The target is a plasmid stabilization protein from Actinomycetota, possibly just one domain of it. Its binding site spans helices, a strand and a loop, with a hydrophobic patch beside a group of positive charges.

Target sequence: MPERITSYHVEFTSKARKQLKKFDRFDARIIVTWIQKNLEGCEDPRALGKGLTSNRSGEWRYRVGSYRILAYIHDQKVTIEVFAIGHRKDIYDA

Starting nanobody sequence: EVQLVESGGGLVQPGRSLTLSCAASGFVNSFSTMGWYRQAPGKQRELVAAIYQRSTNYADSVKGRFTISRDNAKNSIYLQMNSLRPEDTALYYCALEFVSSVSLPVGDVDYWGQGTQVTVSS

In silico complex, binder last:
Amino acid sequence: MPERITSYHVEFTSKARKQLKKFDRFDARIIVTWIQKNLEGCEDPRALGKGLTSNRSGEWRYRVGSYRILAYIHDQKVTIEVFAIGHRKDIYDA
Amino acid sequence: EVQLVESGGGLVQPGRSLTLSCAASGFVNSFSTMGWYRQAPGKQRELVAAIYQRSTNYADSVKGRFTISRDNAKNSIYLQMNSLRPEDTALYYCALEFVSSVSLPVGDVDYWGQGTQVTVSS
């Protein structure tokens, strides 16, 4: 039998990709390296960050320095869908 | 930053095969798409093949003849070109999009190589 391994894959929306390209290369590299190390291939996408508490079911927020990463966690697809990335001053807490 | 170096181009007879290589140096991440574009004289640059993780995308004109592959340990991609035709004659460019999807639109390419010439002629 194959091992039962839940290993999440990160995808980026078009919006999140465009936001990443607008950051200076140093910050973009830090953010992407963090996502690669901590989220891509992870077994528990909720081990880090915090769930949003309002009407935003399934939305999750991660923190990387002064930046915030907003994602949907799709357990059925085993996918973390990053839909927004921004400086904490530009990302509004729900 | 990222630099892309192509190799493997040359002059070959129709029906023969050729393998192109592209090595990336600098920061390349697991969310990057890499691929091959080509430009024949007097034509616009067109996507040939792209690879994102294990997903691939091919131009219709090369499906079944060309195969893209990636070696993540070497930060390299390859284009195996079989059954070459005179219309495959072009300058072949390696392309990379930093954080992307498998489609690799020309406007979203962040880094280009210098190109390697492929000429298919008797």
């Amino acid at each position: 039998m194959p091992e039962r391994i839940t290993s999440y894959h990160v995808e980026f929306t078009s919006k999140a990709r465009k936001q990443l390209k607008k950051f200076d290369r140093f910050d973009a590299r830090i953010i992407v390296t963090w996502i690669q190390k901590n989220l891509e291939g992870c077994e528990d996408p909720r081990a880090l960050g915090k769930g949003l508490t309002s009407n935003r079911s399934g939305e999750w927020r991660y923190r990387v320095g002064s930046y915030r990463i907003l994602a949907y966690i799709h357990d059925q697809k085993v996918t973390i869908e990053v839909f927004a990335i921004g400086h904490r001053k530009d990302i509004y807490d729900a | 930053e990222v630099q892309l170096v192509e190799s493997g181009g040359g002059l070959v007879q129709p029906g023969r095969s050729l393998t192109l290589s592209c090595a990336a140096s600098g920061f390349v991440n697991s969310f990057s798409t890499m691929g091959w574009y080509r430009q024949a004289p007097g034509k616009q640059r067109e996507l040939v093949a792209a690879i994102y993780q294990r997903s691939t995308n091919y131009a219709d004109s090369v499906k079944g003849r060309f195969t893209i592959s990636r070696d993540n340990a070497k930060n390299s991609i390859y284009l195996q070109m079989n059954s070459l035709r005179p219309e495959d004659t072009a300058l072949y460019y390696c392309a990379l999009e930093f954080v992307s999807s498998v489609s690799l639109p020309v406007g979203d390419v962040d880094y280009w190589g210098q190109g390697t010439q492929v000429t298919v002629s008797s």

Numbering is sequential along each chain, not by an antibody scheme. All structures and binding changes here are computed, not measured in the lab. Each round mutates the baseline, the best design so far, and only improvements carry forward.

Problem: What happens when the binder gets glutamate in place of Phe27 and tyrosine in place of Glu97?

Solution: Predicted binding is weaker. In the baseline, Phe27 rests against target Arg29, while Glu97 forms salt bridges with target Arg17 and Lys21. The variant cannot be placed reliably, so lost packing and lost charge pairing are both possible causes.

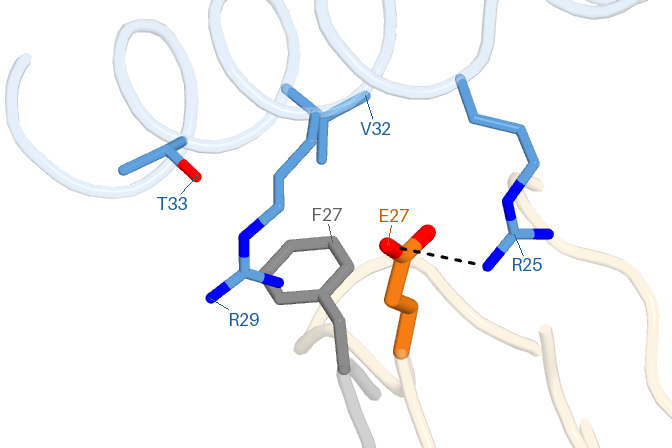
Glutamate in place of Phe27 near target Arg29 and Val32, with the old side chain gray, the new one orange and target residues blue. These views use one predicted model apiece and draw its polar contacts as dashes; the description keeps to bonds found in a majority of the models.

Problem: What about serine in place of Asp108 and alanine in place of Tyr111?

Solution: The pair is predicted to be harmless, and the baseline stays. Ser108 loses the salt bridge to target Arg17 but keeps a backbone hydrogen bond to target Lys21. Ala111 gives up the hydrogen bond to target Arg25. Both original side chains appear dispensable here.

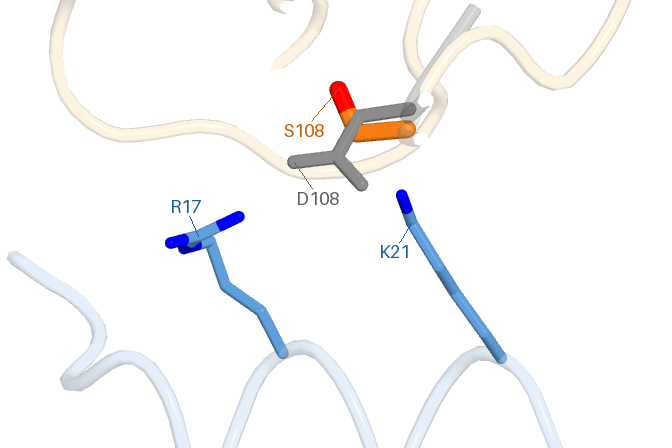
Serine in place of Asp108, with target Arg17 and Lys21.

Problem: How does the binder fare with histidine in place of both Ser30 and Phe31?

Solution: Computed binding goes down sharply, leaving no trustworthy pose. Ser30 normally hydrogen-bonds to target Gln36, and Phe31 nestles among target residues including Val10, Phe12, Val32 and Ile35. Polar histidine probably suits that greasy patch poorly, though the two mutations cannot be separated.

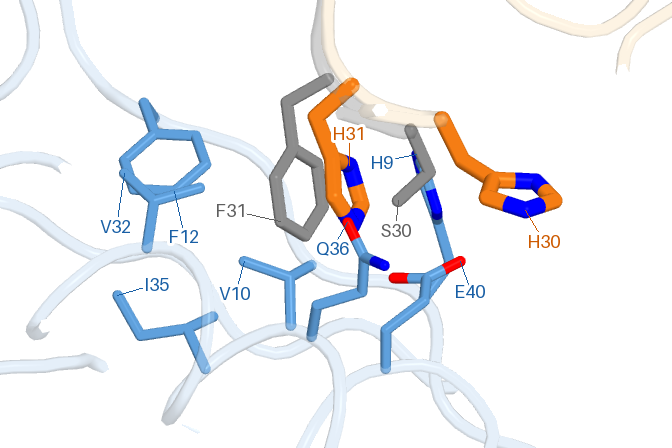
Histidines in place of Ser30 and Phe31, overlaid on the baseline pose near target Phe12, Ile35 and Gln36.

Problem: What follows from methionine in place of Asn29, serine in place of Gln53 and glutamine in place of Val99?

Solution: The trio is predicted to be very damaging. In the baseline, Asn29 lies against target Val32, Gln53 hydrogen-bonds to target His9, and Val99 meets target Phe12 and Leu20. A polar amide beside those last two may be costly, but the new arrangement is uncertain.

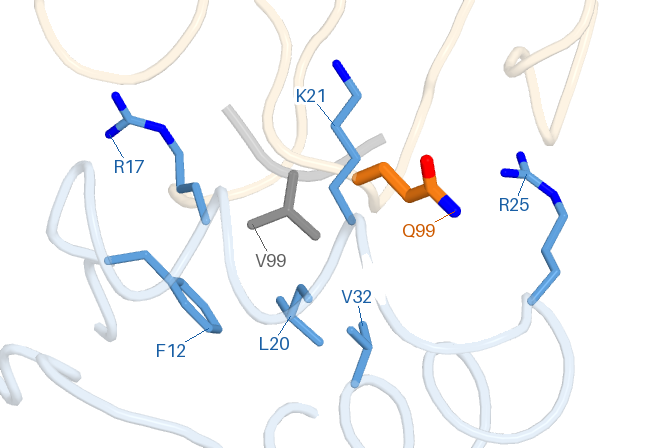
Glutamine in place of Val99, near target Phe12, Arg17 and Leu20.

Problem: What about valine in place of Phe27, tyrosine in place of Glu97 and leucine in place of Asp110?

Solution: Predicted binding is much weaker, with no dependable pose. The binder loses two acids that pair with target Lys21, plus the ring against target Arg29. Removing negative charge opposite a positive surface plausibly contributes.

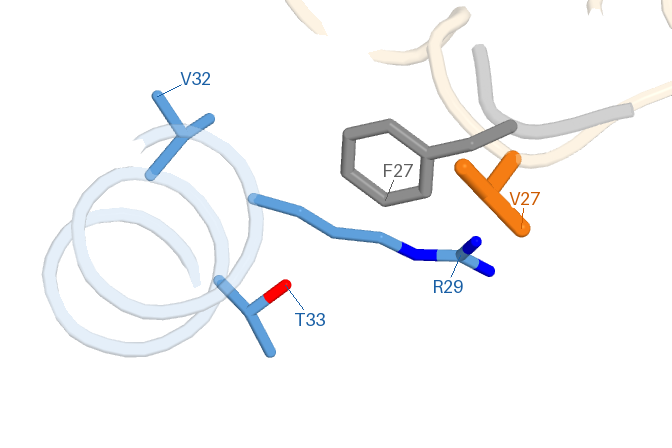
Valine in place of Phe27, overlaid on the baseline pose beside target Arg29, Val32 and Thr33.

Problem: How do methionine in place of Phe31 and glutamate in place of Asp108 fare?

Solution: They are predicted to destabilize the complex, and the new contacts are unclear. Methionine is hydrophobic but lacks the flat ring that meets target Val10 and Phe12. Glutamate keeps the charge that pairs with target Arg17 but reaches farther. Either change in shape could matter.

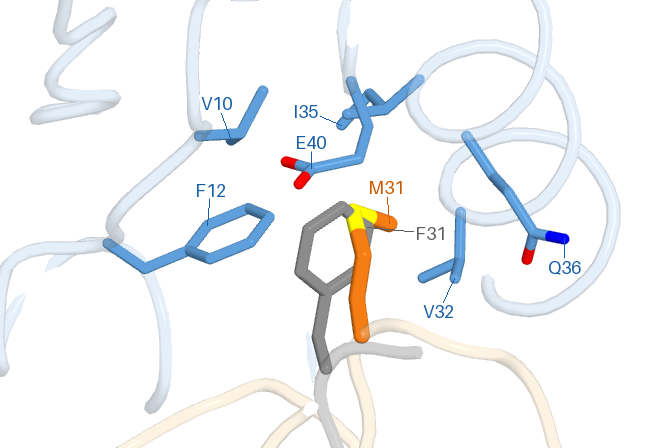
Methionine in place of Phe31, among target Val10, Phe12 and Ile35.

Problem: What comes of isoleucine in place of Ser30 and threonine in place of Ser101?

Solution: Computed binding goes up, and both mutations join the baseline. Ile30 keeps the backbone hydrogen bond to target Gln36 and trades serine's other hydrogen bond for packing against target Gln36 and Glu40. Binder position 101 only grazes target Arg17 either way, so the added packing is the likelier explanation.

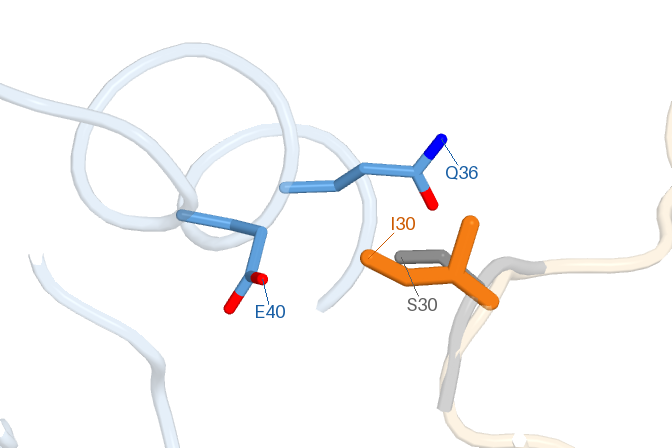
Isoleucine in place of Ser30, with target Gln36 and Glu40.

Problem: What about proline in place of Ile30 and phenylalanine in place of Ser100?

Solution: The pair is predicted to be harmful. Pro30 still touches target Gln36 but loses the backbone hydrogen bond and the contact with target Glu40. Phe100 brushes target Phe12, whereas serine brushes target Arg17. The pose shifts: binder Phe98 and Asp110 find new partners, while binder Glu97 loses its salt bridge to target Lys21.

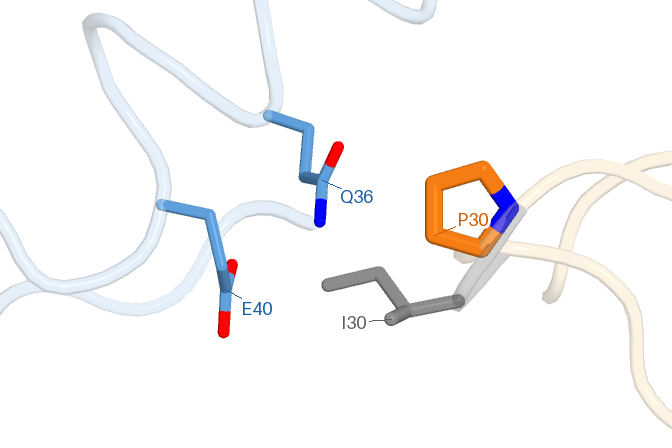
Proline in place of Ile30, with target Gln36 and Glu40.

Problem: What happens with glutamine in place of Phe27 and glutamate in place of both Ser100 and Asp110?

Solution: Computed binding goes down steeply, and the pose is unresolved. The mutations remove the ring against target Arg29, add an acid near target Arg17 and lengthen the acid paired with target Lys21. Extra negative charge apparently guarantees nothing at this site.

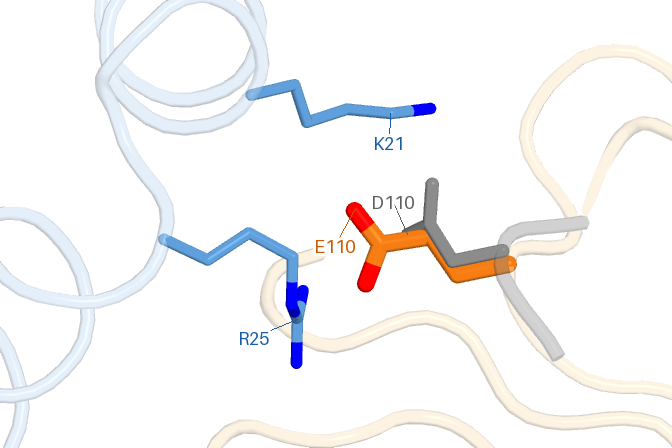
Glutamate in place of Asp110, near target Lys21 and Arg25.

Problem: How does tyrosine in place of both Phe27 and Phe98 fare?

Solution: Predicted binding is weaker. Tyr27 stays against target Arg29 and adds a hydrogen bond to target Thr33. Tyr98, however, leaves target Ala28 and Val32 and merely skims target Lys21. That lost hydrophobic packing may outweigh the new contacts.

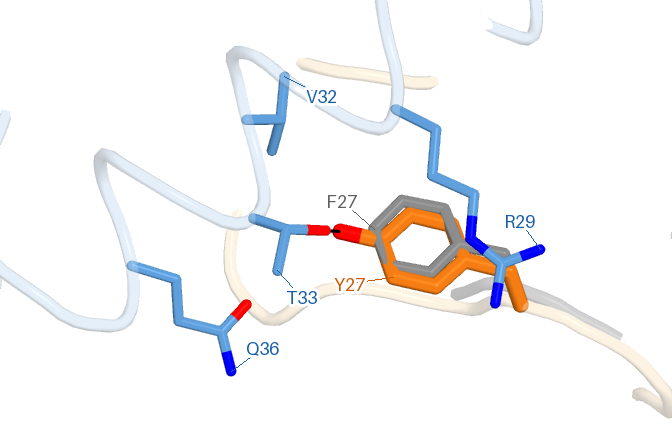
Tyrosine in place of Phe27, near target Arg29 and Thr33.

Problem: What about proline in place of Ile30, glycine in place of Ser100 and serine in place of Thr101?

Solution: The set is predicted to be tolerated, leaving the baseline unchanged. Pro30 again keeps only its packing against target Gln36, while binder positions 100 and 101 remain at the fringe of target Arg17. The contacts do not show what offsets proline's losses.

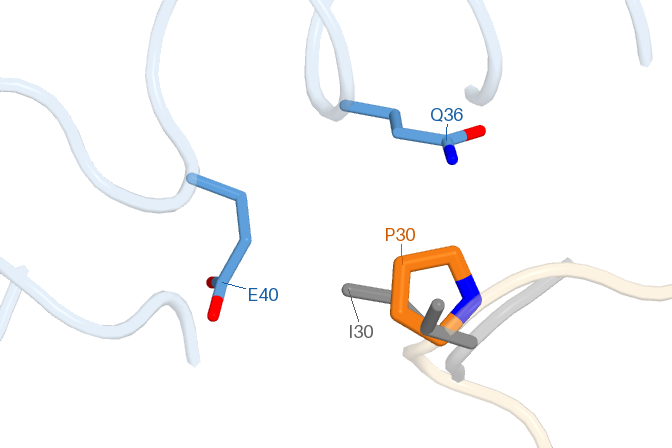
Proline in place of Ile30, beside target Gln36 and Glu40.

Problem: And proline in place of Ile30 with serine in place of Thr101?

Solution: Computed binding goes down. Pro30 loses the same contacts, and Ser101 lightly touches target Phe12 and Arg17. This variant differs from the previous one only in lacking Gly100, so glycine seems to compensate, perhaps by letting the loop bend more freely.

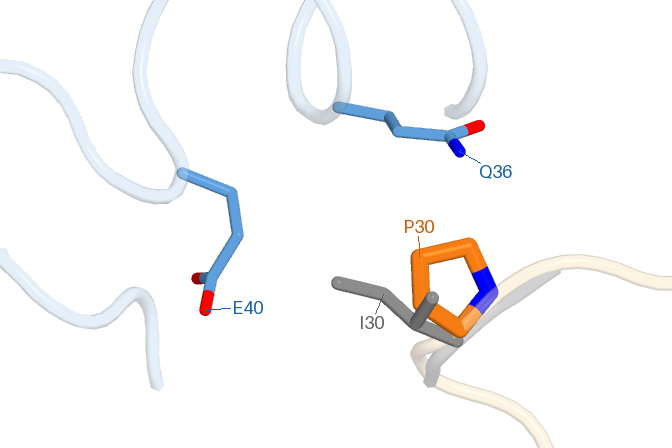
Proline in place of Ile30, near target Gln36 and Glu40.

Problem: What follows from isoleucine in place of Val99 and glycine in place of Ser100?

Solution: The pair is predicted to stabilize the complex and becomes the baseline. Ile99 keeps valine's contacts with target Phe12, Arg17 and Leu20 and also reaches target Val32. Gly100 turns a glancing contact with target Arg17 into a backbone hydrogen bond. Either could contribute, and the previous two rounds support a role for glycine.

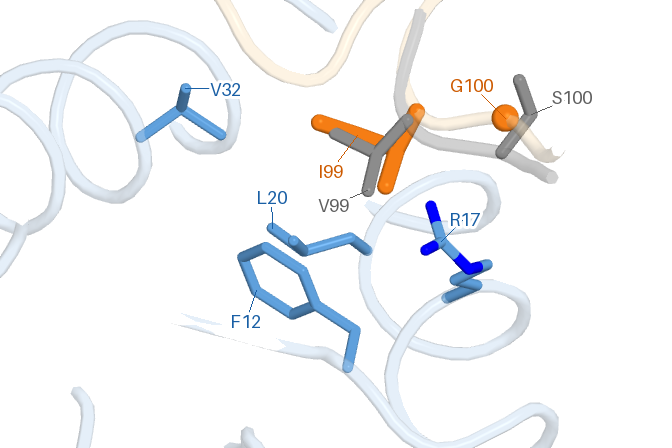
Isoleucine in place of Val99 and glycine in place of Ser100, with target Phe12, Arg17, Leu20 and Val32.

Problem: What about leucine in place of Phe98 and tryptophan in place of Thr101?

Solution: Predicted binding is far weaker. Phe98 lies against target Arg25, Ala28 and Val32, whereas leucine makes no lasting contact. Trp101 rests on target Arg17, as threonine does. The missing phenyl ring is the clearer suspect, though tryptophan's bulk may also count.

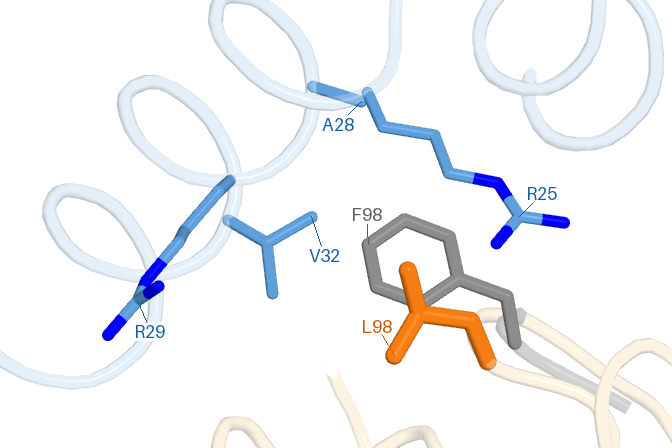
Leucine in place of Phe98, near target Arg25, Ala28 and Val32.

Problem: How do glutamine in place of Glu97 and asparagine in place of Asp110 fare?

Solution: They are predicted to be damaging. Both salt bridges to target Lys21 vanish, as does the backbone hydrogen bond to it from binder Asp108. Because these amides roughly preserve the acids' shapes, charge is probably what matters at one or both positions.

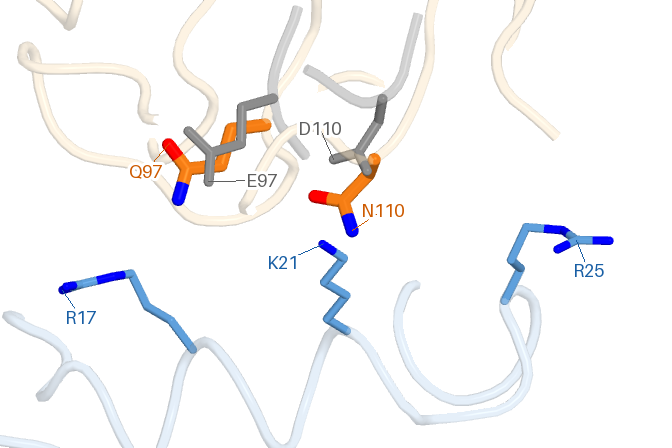
Glutamine in place of Glu97 and asparagine in place of Asp110, with target Arg17, Lys21 and Arg25.

Problem: What comes of leucine in place of Phe31, arginine in place of Glu97 and asparagine in place of Thr101?

Solution: The trio is predicted to be very harmful, and no reliable pose emerges. Leucine may cover target Val10, Phe12 and Ile35 less well, while arginine puts a positive charge where target Lys21 had an acidic partner. Threonine's packing against target Arg17 may also suffer.

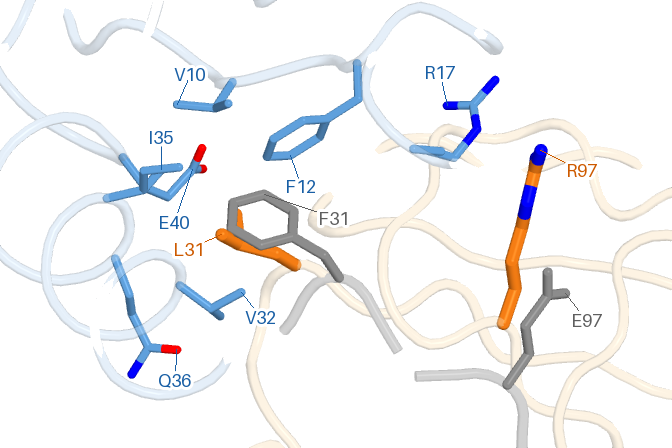
Leucine in place of Phe31 and arginine in place of Glu97, near target Val10, Phe12, Arg17 and Ile35.

Problem: What about arginine in place of Gln53, valine in place of Ile99 and serine in place of Thr101?

Solution: Predicted binding is stronger, and all three enter the baseline. Where Gln53 hardly reaches target His9, Arg53 hydrogen-bonds to the backbone of target Val10 and forms a salt bridge with target Glu40. Val99 keeps isoleucine's partners, while Ser101 eases off target Arg17. Arginine is thus the likeliest source of the gain, though it is not tested alone.

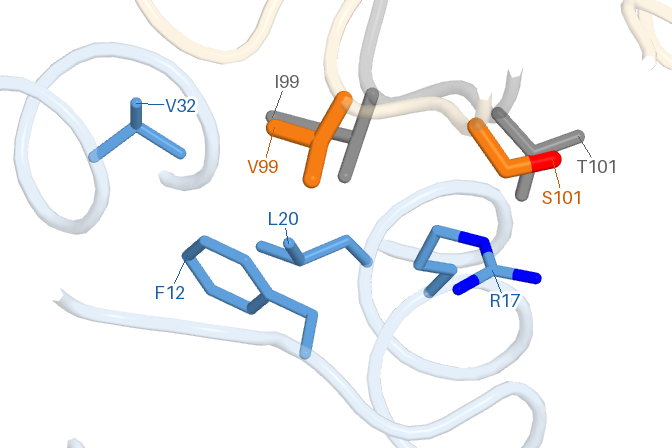
Valine in place of Ile99 and serine in place of Thr101, with target Phe12, Arg17, Leu20 and Val32.

Problem: What happens with serine in place of Asn29, arginine in place of Ser101 and glutamate in place of Val106?

Solution: Computed binding is about the same, so the baseline stays. Ser29 touches target Val32 more lightly than asparagine does. Arg101 lies against target Arg17, where added packing may balance repulsion between like charges. Binder position 106 makes no persistent contact either way.

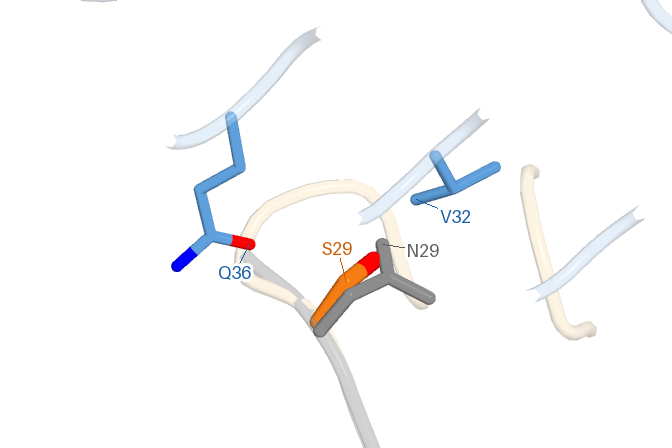
Serine in place of Asn29, with target Val32 and Gln36.

Problem: How do serine in place of Ile30, leucine in place of Arg53 and aspartate in place of Gly100 fare?

Solution: They are predicted to destabilize the complex severely, leaving its geometry uncertain. Serine offers less surface to target Gln36 and Glu40, leucine cannot reproduce arginine's polar bonds to target Val10 and Glu40, and aspartate lacks glycine's flexibility. Any of these could contribute.

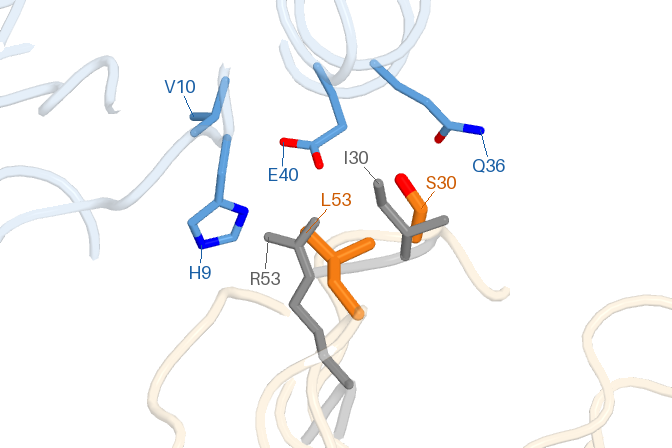
Serine in place of Ile30 and leucine in place of Arg53, with target His9, Val10, Gln36 and Glu40.

The best design comes from round 17, and its predicted binding is far stronger than the start's. Its net mutations are isoleucine in place of Ser30, arginine in place of Gln53 and glycine in place of Ser100.

Final sequence: EVQLVESGGGLVQPGRSLTLSCAASGFVNIFSTMGWYRQAPGKQRELVAAIYRRSTNYADSVKGRFTISRDNAKNSIYLQMNSLRPEDTALYYCALEFVGSVSLPVGDVDYWGQGTQVTVSS

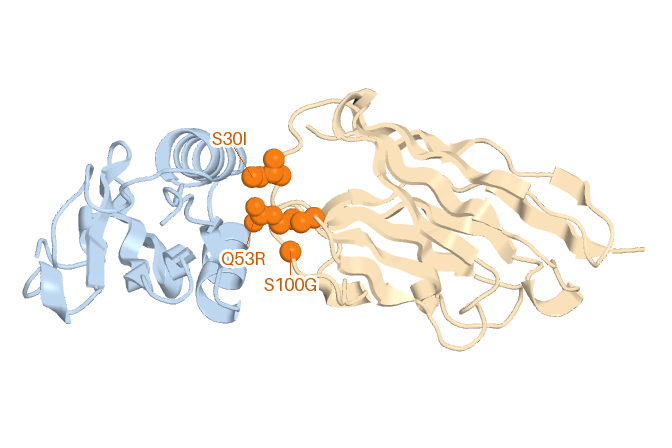
The final complex, with the target pale blue, the binder pale orange and side chains that differ from the start as orange spheres.

Against this target, the predictions favor a hydrophobic center with well-placed charges around it. The binder's center is Phe31 on target Val10, Phe12 and Ile35, Phe98 on target Ala28 and Val32, and valine or isoleucine at position 99 on target Phe12 and Leu20. Binder Phe27 and Ile30 extend the packing to target Arg29 and Gln36, respectively.

Around that center, the predictions favor binder Glu97 and Asp110 facing target Lys21, binder Arg53 facing target Glu40, and a flexible glycine at binder position 100. Binder positions 29, 101, 106, 108 and 111 look more forgiving. Because mutations come in groups, the cautions are inferences: avoid replacing the binder's interface phenylalanines, putting a polar side chain at 99 or proline at 30, and neutralizing or reversing the acids at 97 and 110.